The binder covers a surface built mostly from loops on a bacterial CIA30 family protein, where aromatic side chains lie among several arginines. The binder itself is a helical miniprotein of 69 residues. Every structure and outcome here is a computed prediction, untested by experiment.

Target sequence: MPLLLLSVFSFGVLEGQTEQRTILSFEPDAVSDWFVVNDGVMGGVSSSRIRPASDDAAIFEGHLSLENNGGFASVRARINEGALSKASAVVLRVRGDGKRYQLRLRMGRNWDGVAYAVSFETTADTWTTIEIPLEQFQPIFRGFVPRNARALNPSRVQQIGLMVTDKQEGPFRLEISRLEATIGL

Starting binder: MTEEEEAADRRAFMEVVADVLGVSEEKRAALLAKLEEHLTSENFERAMRNFGAFLKLVEQGPDALKNFQ

A model of the two together, with the target as the first chain:
Amino acid sequence: MPLLLLSVFSFGVLEGQTEQRTILSFEPDAVSDWFVVNDGVMGGVSSSRIRPASDDAAIFEGHLSLENNGGFASVRARINEGALSKASAVVLRVRGDGKRYQLRLRMGRNWDGVAYAVSFETTADTWTTIEIPLEQFQPIFRGFVPRNARALNPSRVQQIGLMVTDKQEGPFRLEISRLEATIGL
Amino acid sequence: MTEEEEAADRRAFMEVVADVLGVSEEKRAALLAKLEEHLTSENFERAMRNFGAFLKLVEQGPDALKNFQ
């Protein structure tokens, strides 16, 4: 009895039950709440925006410049405290341009504090769904990994952001239609 | 944010300051001790917001930190 049950259904039980929780929607009104943070704060000249693409998708687009010691463009949104409570992963549905992007999380402080970042690849003009475990996010501040940064606490996350960097100079375009948390039940 | 969480963030910020300035490991402990002496919960957020200006002050020498408000 136990061996047959283990061979057919045990892996499902061992993985536990999960569900998806929407972190943000991409309806036009929600998209208008995103704000731009580019390398102009350090003298750079990169440009970006985020705009509605449809009733449930947005486009993060612009031009990455390395001039004046710049090299990043980003957009951020505030999220409700608790949106990531008990999350084990973040799920994105994106259609990119083949460039690499970062997802960034911040605990309470705005763009002045430590971010927790992970990179993801995109396939040009192809919708893909990407699940990123929270343990893959790394602390970063001003291009450095802080030696003693706090562990990421999902219940404290109050900002989420998208960034292009890594010297990928030139035009960039990333569509996003889903941003969800994987919650263990 | 708890006081313990804020203190941890302040310490992480001081470590980044040392990394950005490229101080040797020999000099690192002395710099961190001076940063800890002068960075408080009251001025820490201002130092983060004005990171470039703060770095210039630190580069002038640990004694210049006495003037940071």

The binder's first helix runs past the target's Arg156, Arg150, Arg147, Phe141 and Phe144. Its second helix also reaches Arg147, while the third and fourth meet the target's Asp112, Phe141 and Arg142.

## Design 1

How does the starting binder respond to D9E+E15A+D19N+R28E?

It comes out behind in the prediction. Binder Asp9 and Asp19 originally form salt bridges with the target's Arg150 and Arg147, and binder Glu15 and Arg28 also lie against Arg147. The variant cannot be placed reliably. Losing two acids near Arg147 may outweigh gaining one at position 28, but no substitution can be singled out.

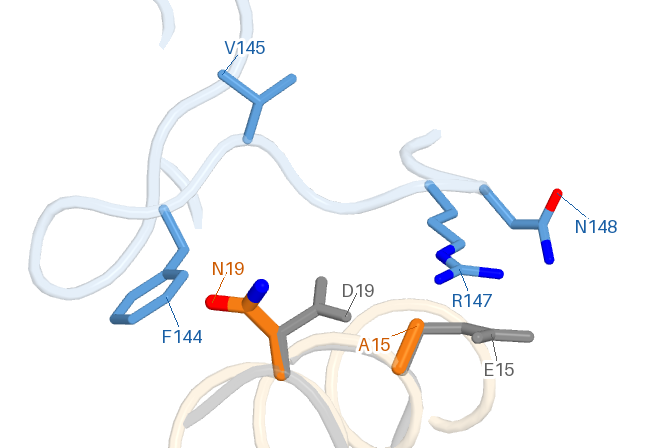
D19N and E15A are overlaid on the earlier pose near target Phe144 and Arg147, with old side chains gray, new ones orange and target residues blue. Here and below, any dashes link polar atoms that lie close in one sampled model; the discussion ignores those that don't recur across predictions.

## Design 2

What happens with V20A, in the first helix?

The predicted effect is strongly positive. Alanine touches the target's Phe144 just as valine did, and binder Met48 gains a contact with target Phe141. The smaller side chain may let the binder settle more closely against these rings. This becomes the best design so far, and Ala20 is carried forward.

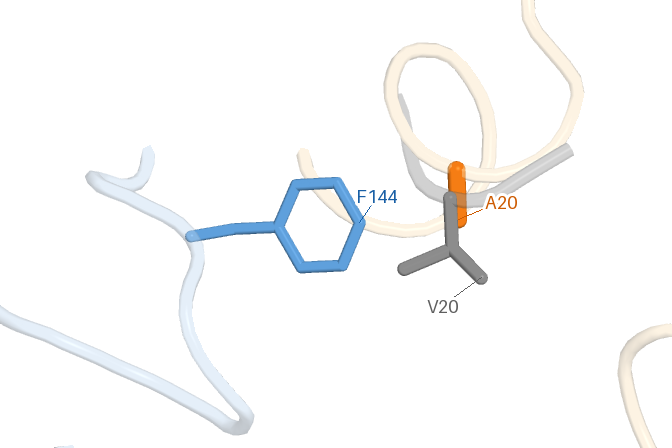
V20A is shown beside target Phe144.

## Design 3

What does E5T do near the start of that helix?

The binder becomes far less likely to bind, by the model. Its Glu5 rests against the target's Arg150 and forms a salt bridge with Arg156, whereas the threonine variant has no dependable placement. A short, neutral side chain presumably cannot replace an acid between two arginines.

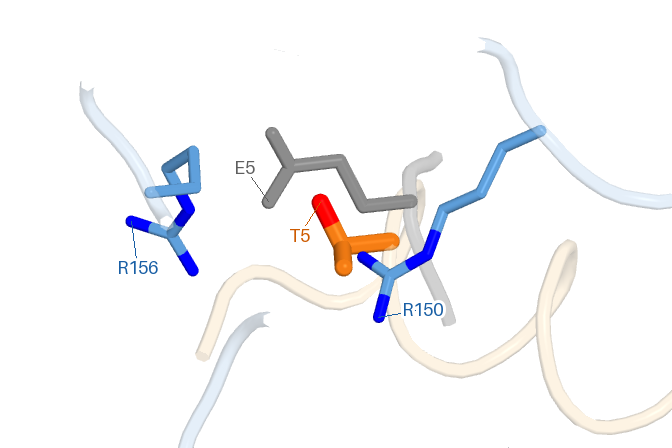
E5T is shown with target Arg150 and Arg156.

## Design 4

How does V16F fare in the middle of the first helix?

It underperforms badly in silico. Binder Val16 nestles among the target's Phe141, Phe144 and Pro146, and with phenylalanine the model finds no convincing arrangement. Both side chains are hydrophobic, so the likely problem is a ring too large for the space.

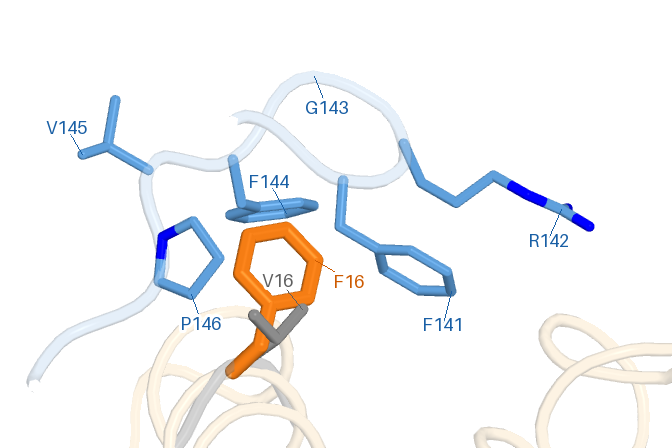
V16F is overlaid on the earlier pose near target Phe141, Phe144 and Pro146.

## Design 5

What comes of E5R+E15L+R28W+F51I?

This is expected to be a much weaker binder, and its position on the target is uncertain. The substitutions reverse the binder's charge beside target Arg150 and Arg156, put hydrophobic groups beside Arg147, and remove a ring that touched Phe141 and Arg142. Repulsion at position 5 is plausible, though any of the four could contribute.

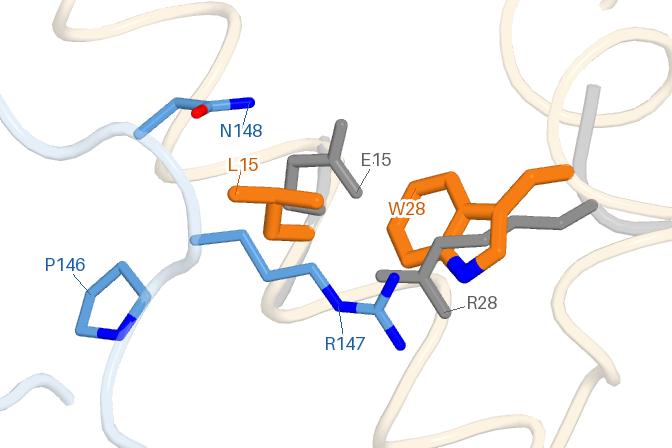
E15L and R28W are overlaid on the earlier pose near target Pro146, Arg147 and Asn148.

## Design 6

What is the effect of M48Y, in the third helix?

The predicted effect is negative. Binder Met48 contacts the target's Gly113 and Phe141, while tyrosine lies against Trp111 and Asp112 instead, keeping the backbone hydrogen bond to Arg142. Binder Asp9 and Phe44 now also reach Trp111, but binder Arg49 loses Asp112. The bulky ring seems to reshape this region, and the new contacts apparently fail to repay those lost.

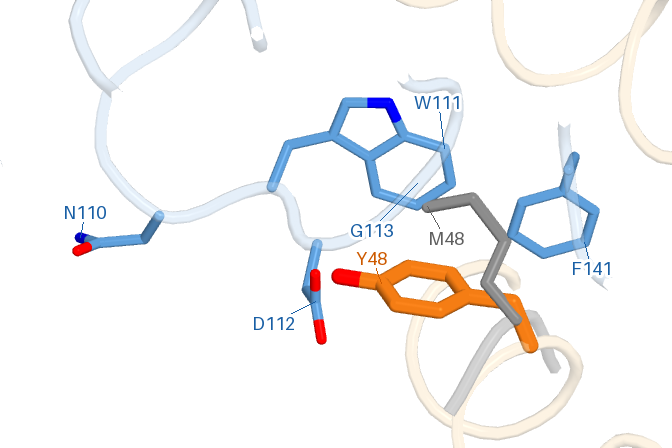
M48Y is shown with target Trp111, Asp112, Gly113 and Phe141.

## Design 7

How does M48Q compare with the best design so far?

It comes out ahead in the prediction. Glutamine keeps the contact with target Phe141 and the backbone hydrogen bond to Arg142, touches Asp112, and adds a hydrogen bond to Asn110. Binder Glu45 also gains Asn110, and binder Arg49 gains a backbone hydrogen bond to Arg142. An amide on a side chain about as long as methionine probably suits this partly polar site. Gln48 is kept alongside Ala20.

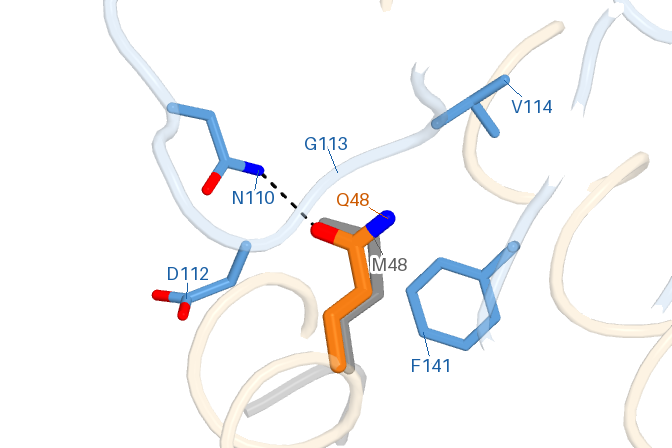
M48Q is shown with target Asn110, Asp112 and Phe141.

## Design 8

What follows from E5V?

The variant falls far behind in the prediction. By this stage, binder Glu5 forms salt bridges with both target Arg150 and Arg156, plus a backbone hydrogen bond to Arg150. Valine retains only a packing contact with Arg150. Together with the threonine result, this suggests that the long, negatively charged side chain is what matters.

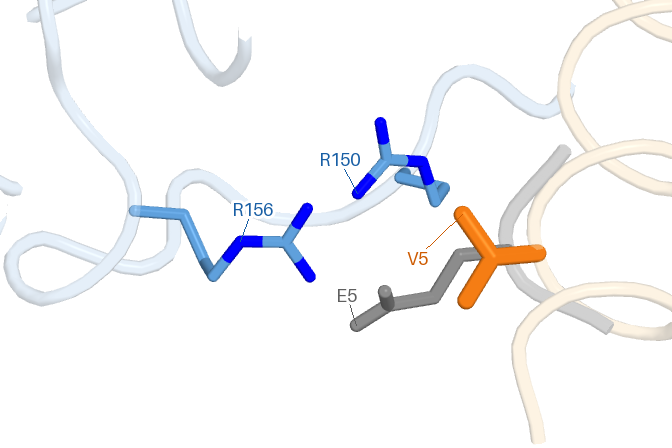
E5V is shown with target Arg150 and Arg156.

## Design 9

Where does M1E+F44L+A53E+V58A leave the binder?

It is more likely to bind, by the model. Binder residue 1 goes from grazing target Arg150 and Arg156 to grazing Met107, Gly108 and Arg150. Positions 44, 53 and 58 have no consistent target contact before or after. Binder Glu5 loses its backbone hydrogen bond, and binder Glu45 moves near the like-charged target Asp112, so the contacts do not explain the gain. All four substitutions join the best design so far.

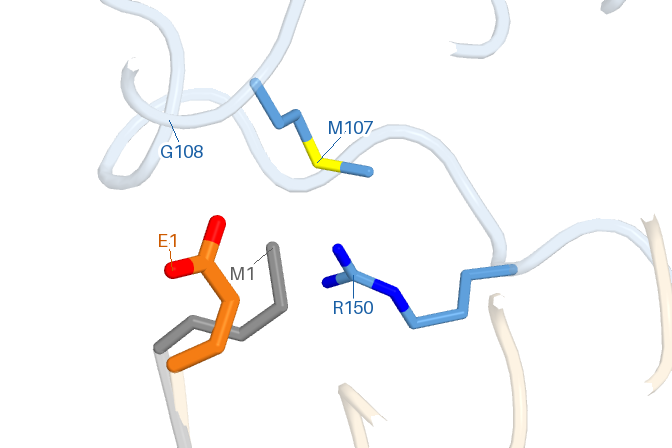
M1E is shown with target Met107, Gly108 and Arg150.

## Design 10

What does the model make of F13Q, in the first helix?

It expects a far weaker binder. Binder Phe13 lies against the target's Phe141, and with glutamine no reliable complex emerges. A polar amide is probably a poor replacement for a ring covering this hydrophobic spot.

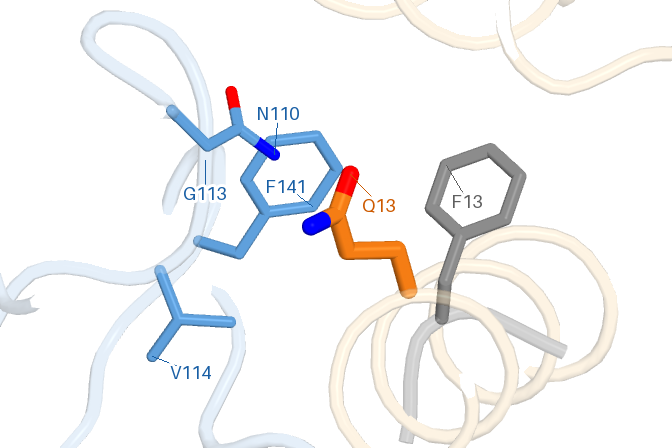
F13Q is shown with target Asn110, Gly113, Val114 and Phe141.

## Design 11

How does Q48K turn out?

The predicted effect is strongly negative. Binder Gln48 links the target's Asn110, Asp112, Phe141 and Arg142, but the lysine variant has no well-defined placement. Although Asp112 might seem an inviting partner, lysine cannot accept a hydrogen bond through its side chain, and its charge may be costly beside Phe141.

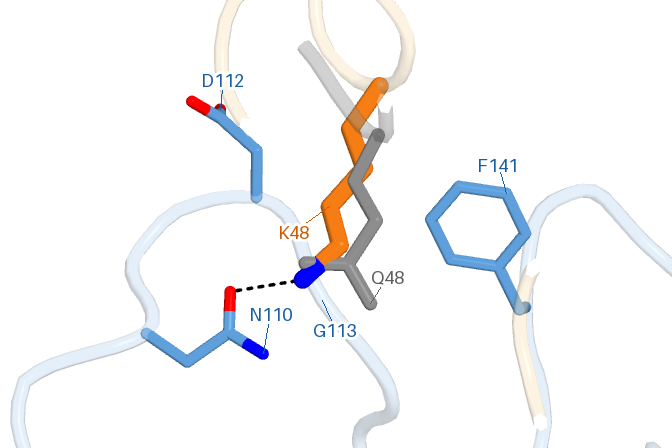
Q48K is shown with target Asn110, Asp112 and Phe141.

## Design 12

What about F51E, in the fourth helix?

This variant is much less likely to bind, by the model, which cannot position it with confidence. Binder Phe51 rests against both target Phe141 and Arg142. An acid could in principle pair with the arginine, but the broad aromatic face appears to matter more.

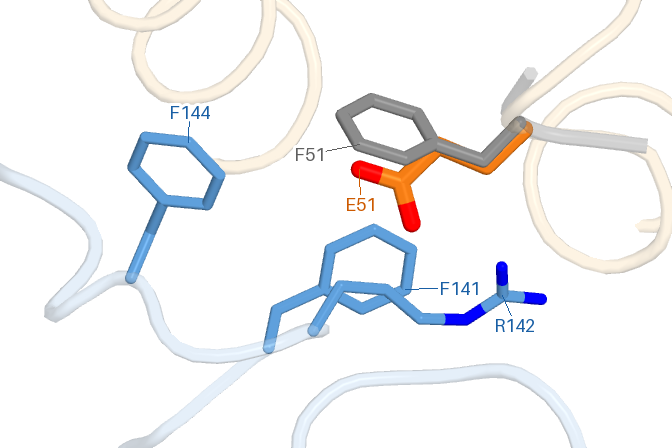
F51E is overlaid on the earlier pose near target Phe141, Arg142 and Phe144.

## Design 13

What happens when E1M restores the original first residue?

The two designs come out about level in the prediction. Glutamate brushes the target's Met107, Gly108 and Arg150, and methionine brushes only Arg150. This suggests that the gain in design 9 came from one or more of F44L, A53E and V58A, perhaps through the binder's own fold. Glu1 stays.

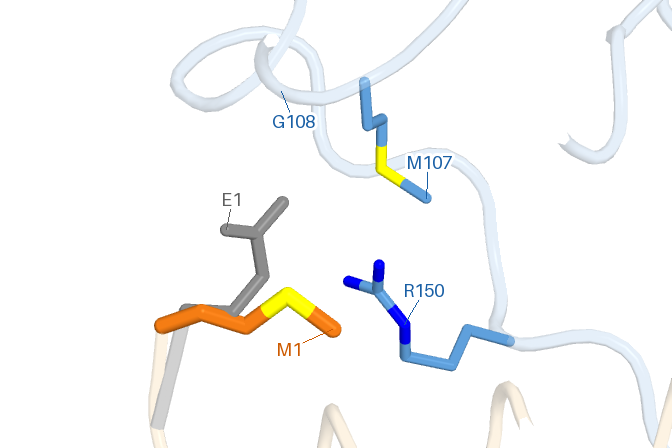
E1M is shown with target Met107, Gly108 and Arg150.

## Design 14

How does the binder take D19E+A20E+Q48K+R49K?

It underperforms by a wide margin in silico, with no trustworthy placement. Previously, binder Asp19 and Ala20 touched target Phe144, Asp19 paired with Arg147, and binder Arg49 paired with Asp112. Q48K was heavily unfavorable alone and could account for the result. Crowding Phe144 with a glutamate at position 20 may add to it, but this is not tested separately.

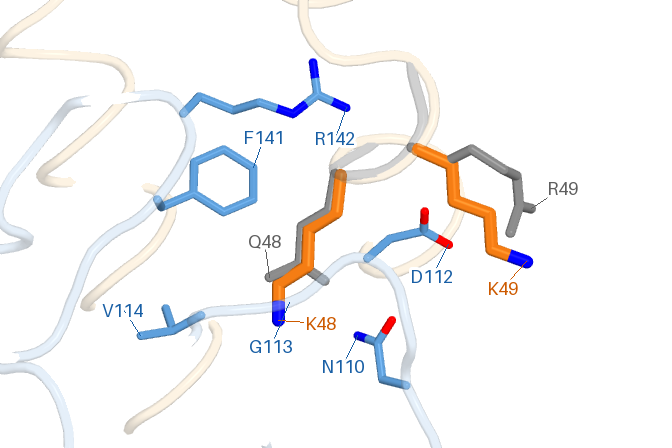
Q48K and R49K are overlaid on the earlier pose near target Asn110, Asp112, Phe141 and Arg142.

## Design 15

What does A12F do in the first helix?

It is expected to be a much weaker binder. Binder Ala12 only skims the target from Pro146 to Ala149, whereas phenylalanine presses against Val114, Phe141, Pro146 and Ala149. Target Phe144 gains a contact with binder Phe51 but loses one with Asp19. The ring may wedge the helix out of position, so additional contacts need not mean a better fit.

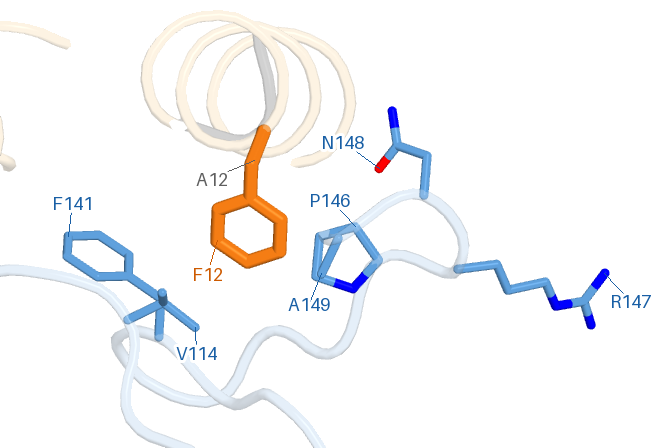
A12F is shown with target Val114, Phe141, Pro146 and Ala149.

## The overall best

Design 9 is the best overall, carrying M1E+V20A+F44L+M48Q+A53E+V58A. It comes out far ahead of the starting binder in the prediction, with a confidently modelled interface.

Final binder: ETEEEEAADRRAFMEVVADALGVSEEKRAALLAKLEEHLTSENLERAQRNFGEFLKLAEQGPDALKNFQ

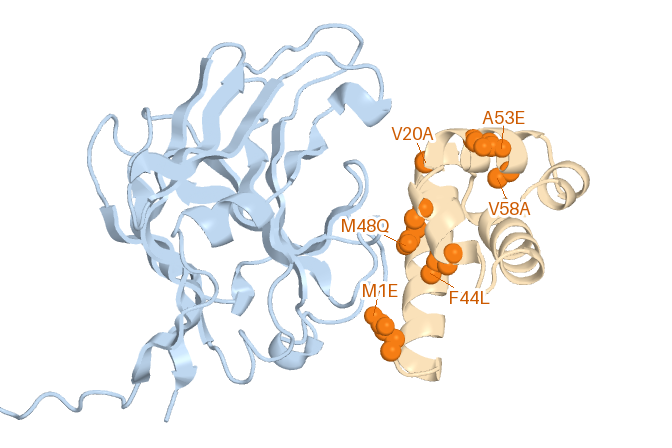
The final complex shows the target in pale blue and the binder in pale orange, with side chains that differ from the start as orange spheres.

## What this target wants

The predictions favor a closely fitted hydrophobic center over the target's Phe141, Phe144 and Pro146. On the binder, that means aromatic rings at 13 and 51, a compact valine at 16, and small alanines at 12 and 20.

Around this center, they favor acids facing the target's arginines, most clearly binder Glu5 beside Arg150 and Arg156. Binder Asp9, Asp19 and Glu25 also form salt bridges with target arginines, and Arg49 pairs with target Asp112, though none is tested alone. At binder position 48, the preferred side chain is glutamine, which can touch target Phe141 while hydrogen bonding to Asn110.

The predictions argue against removing the acid at 5, adding bulky rings at 12, 16 or 48, placing lysine at 48, and replacing the rings at 13 or 51 with polar groups.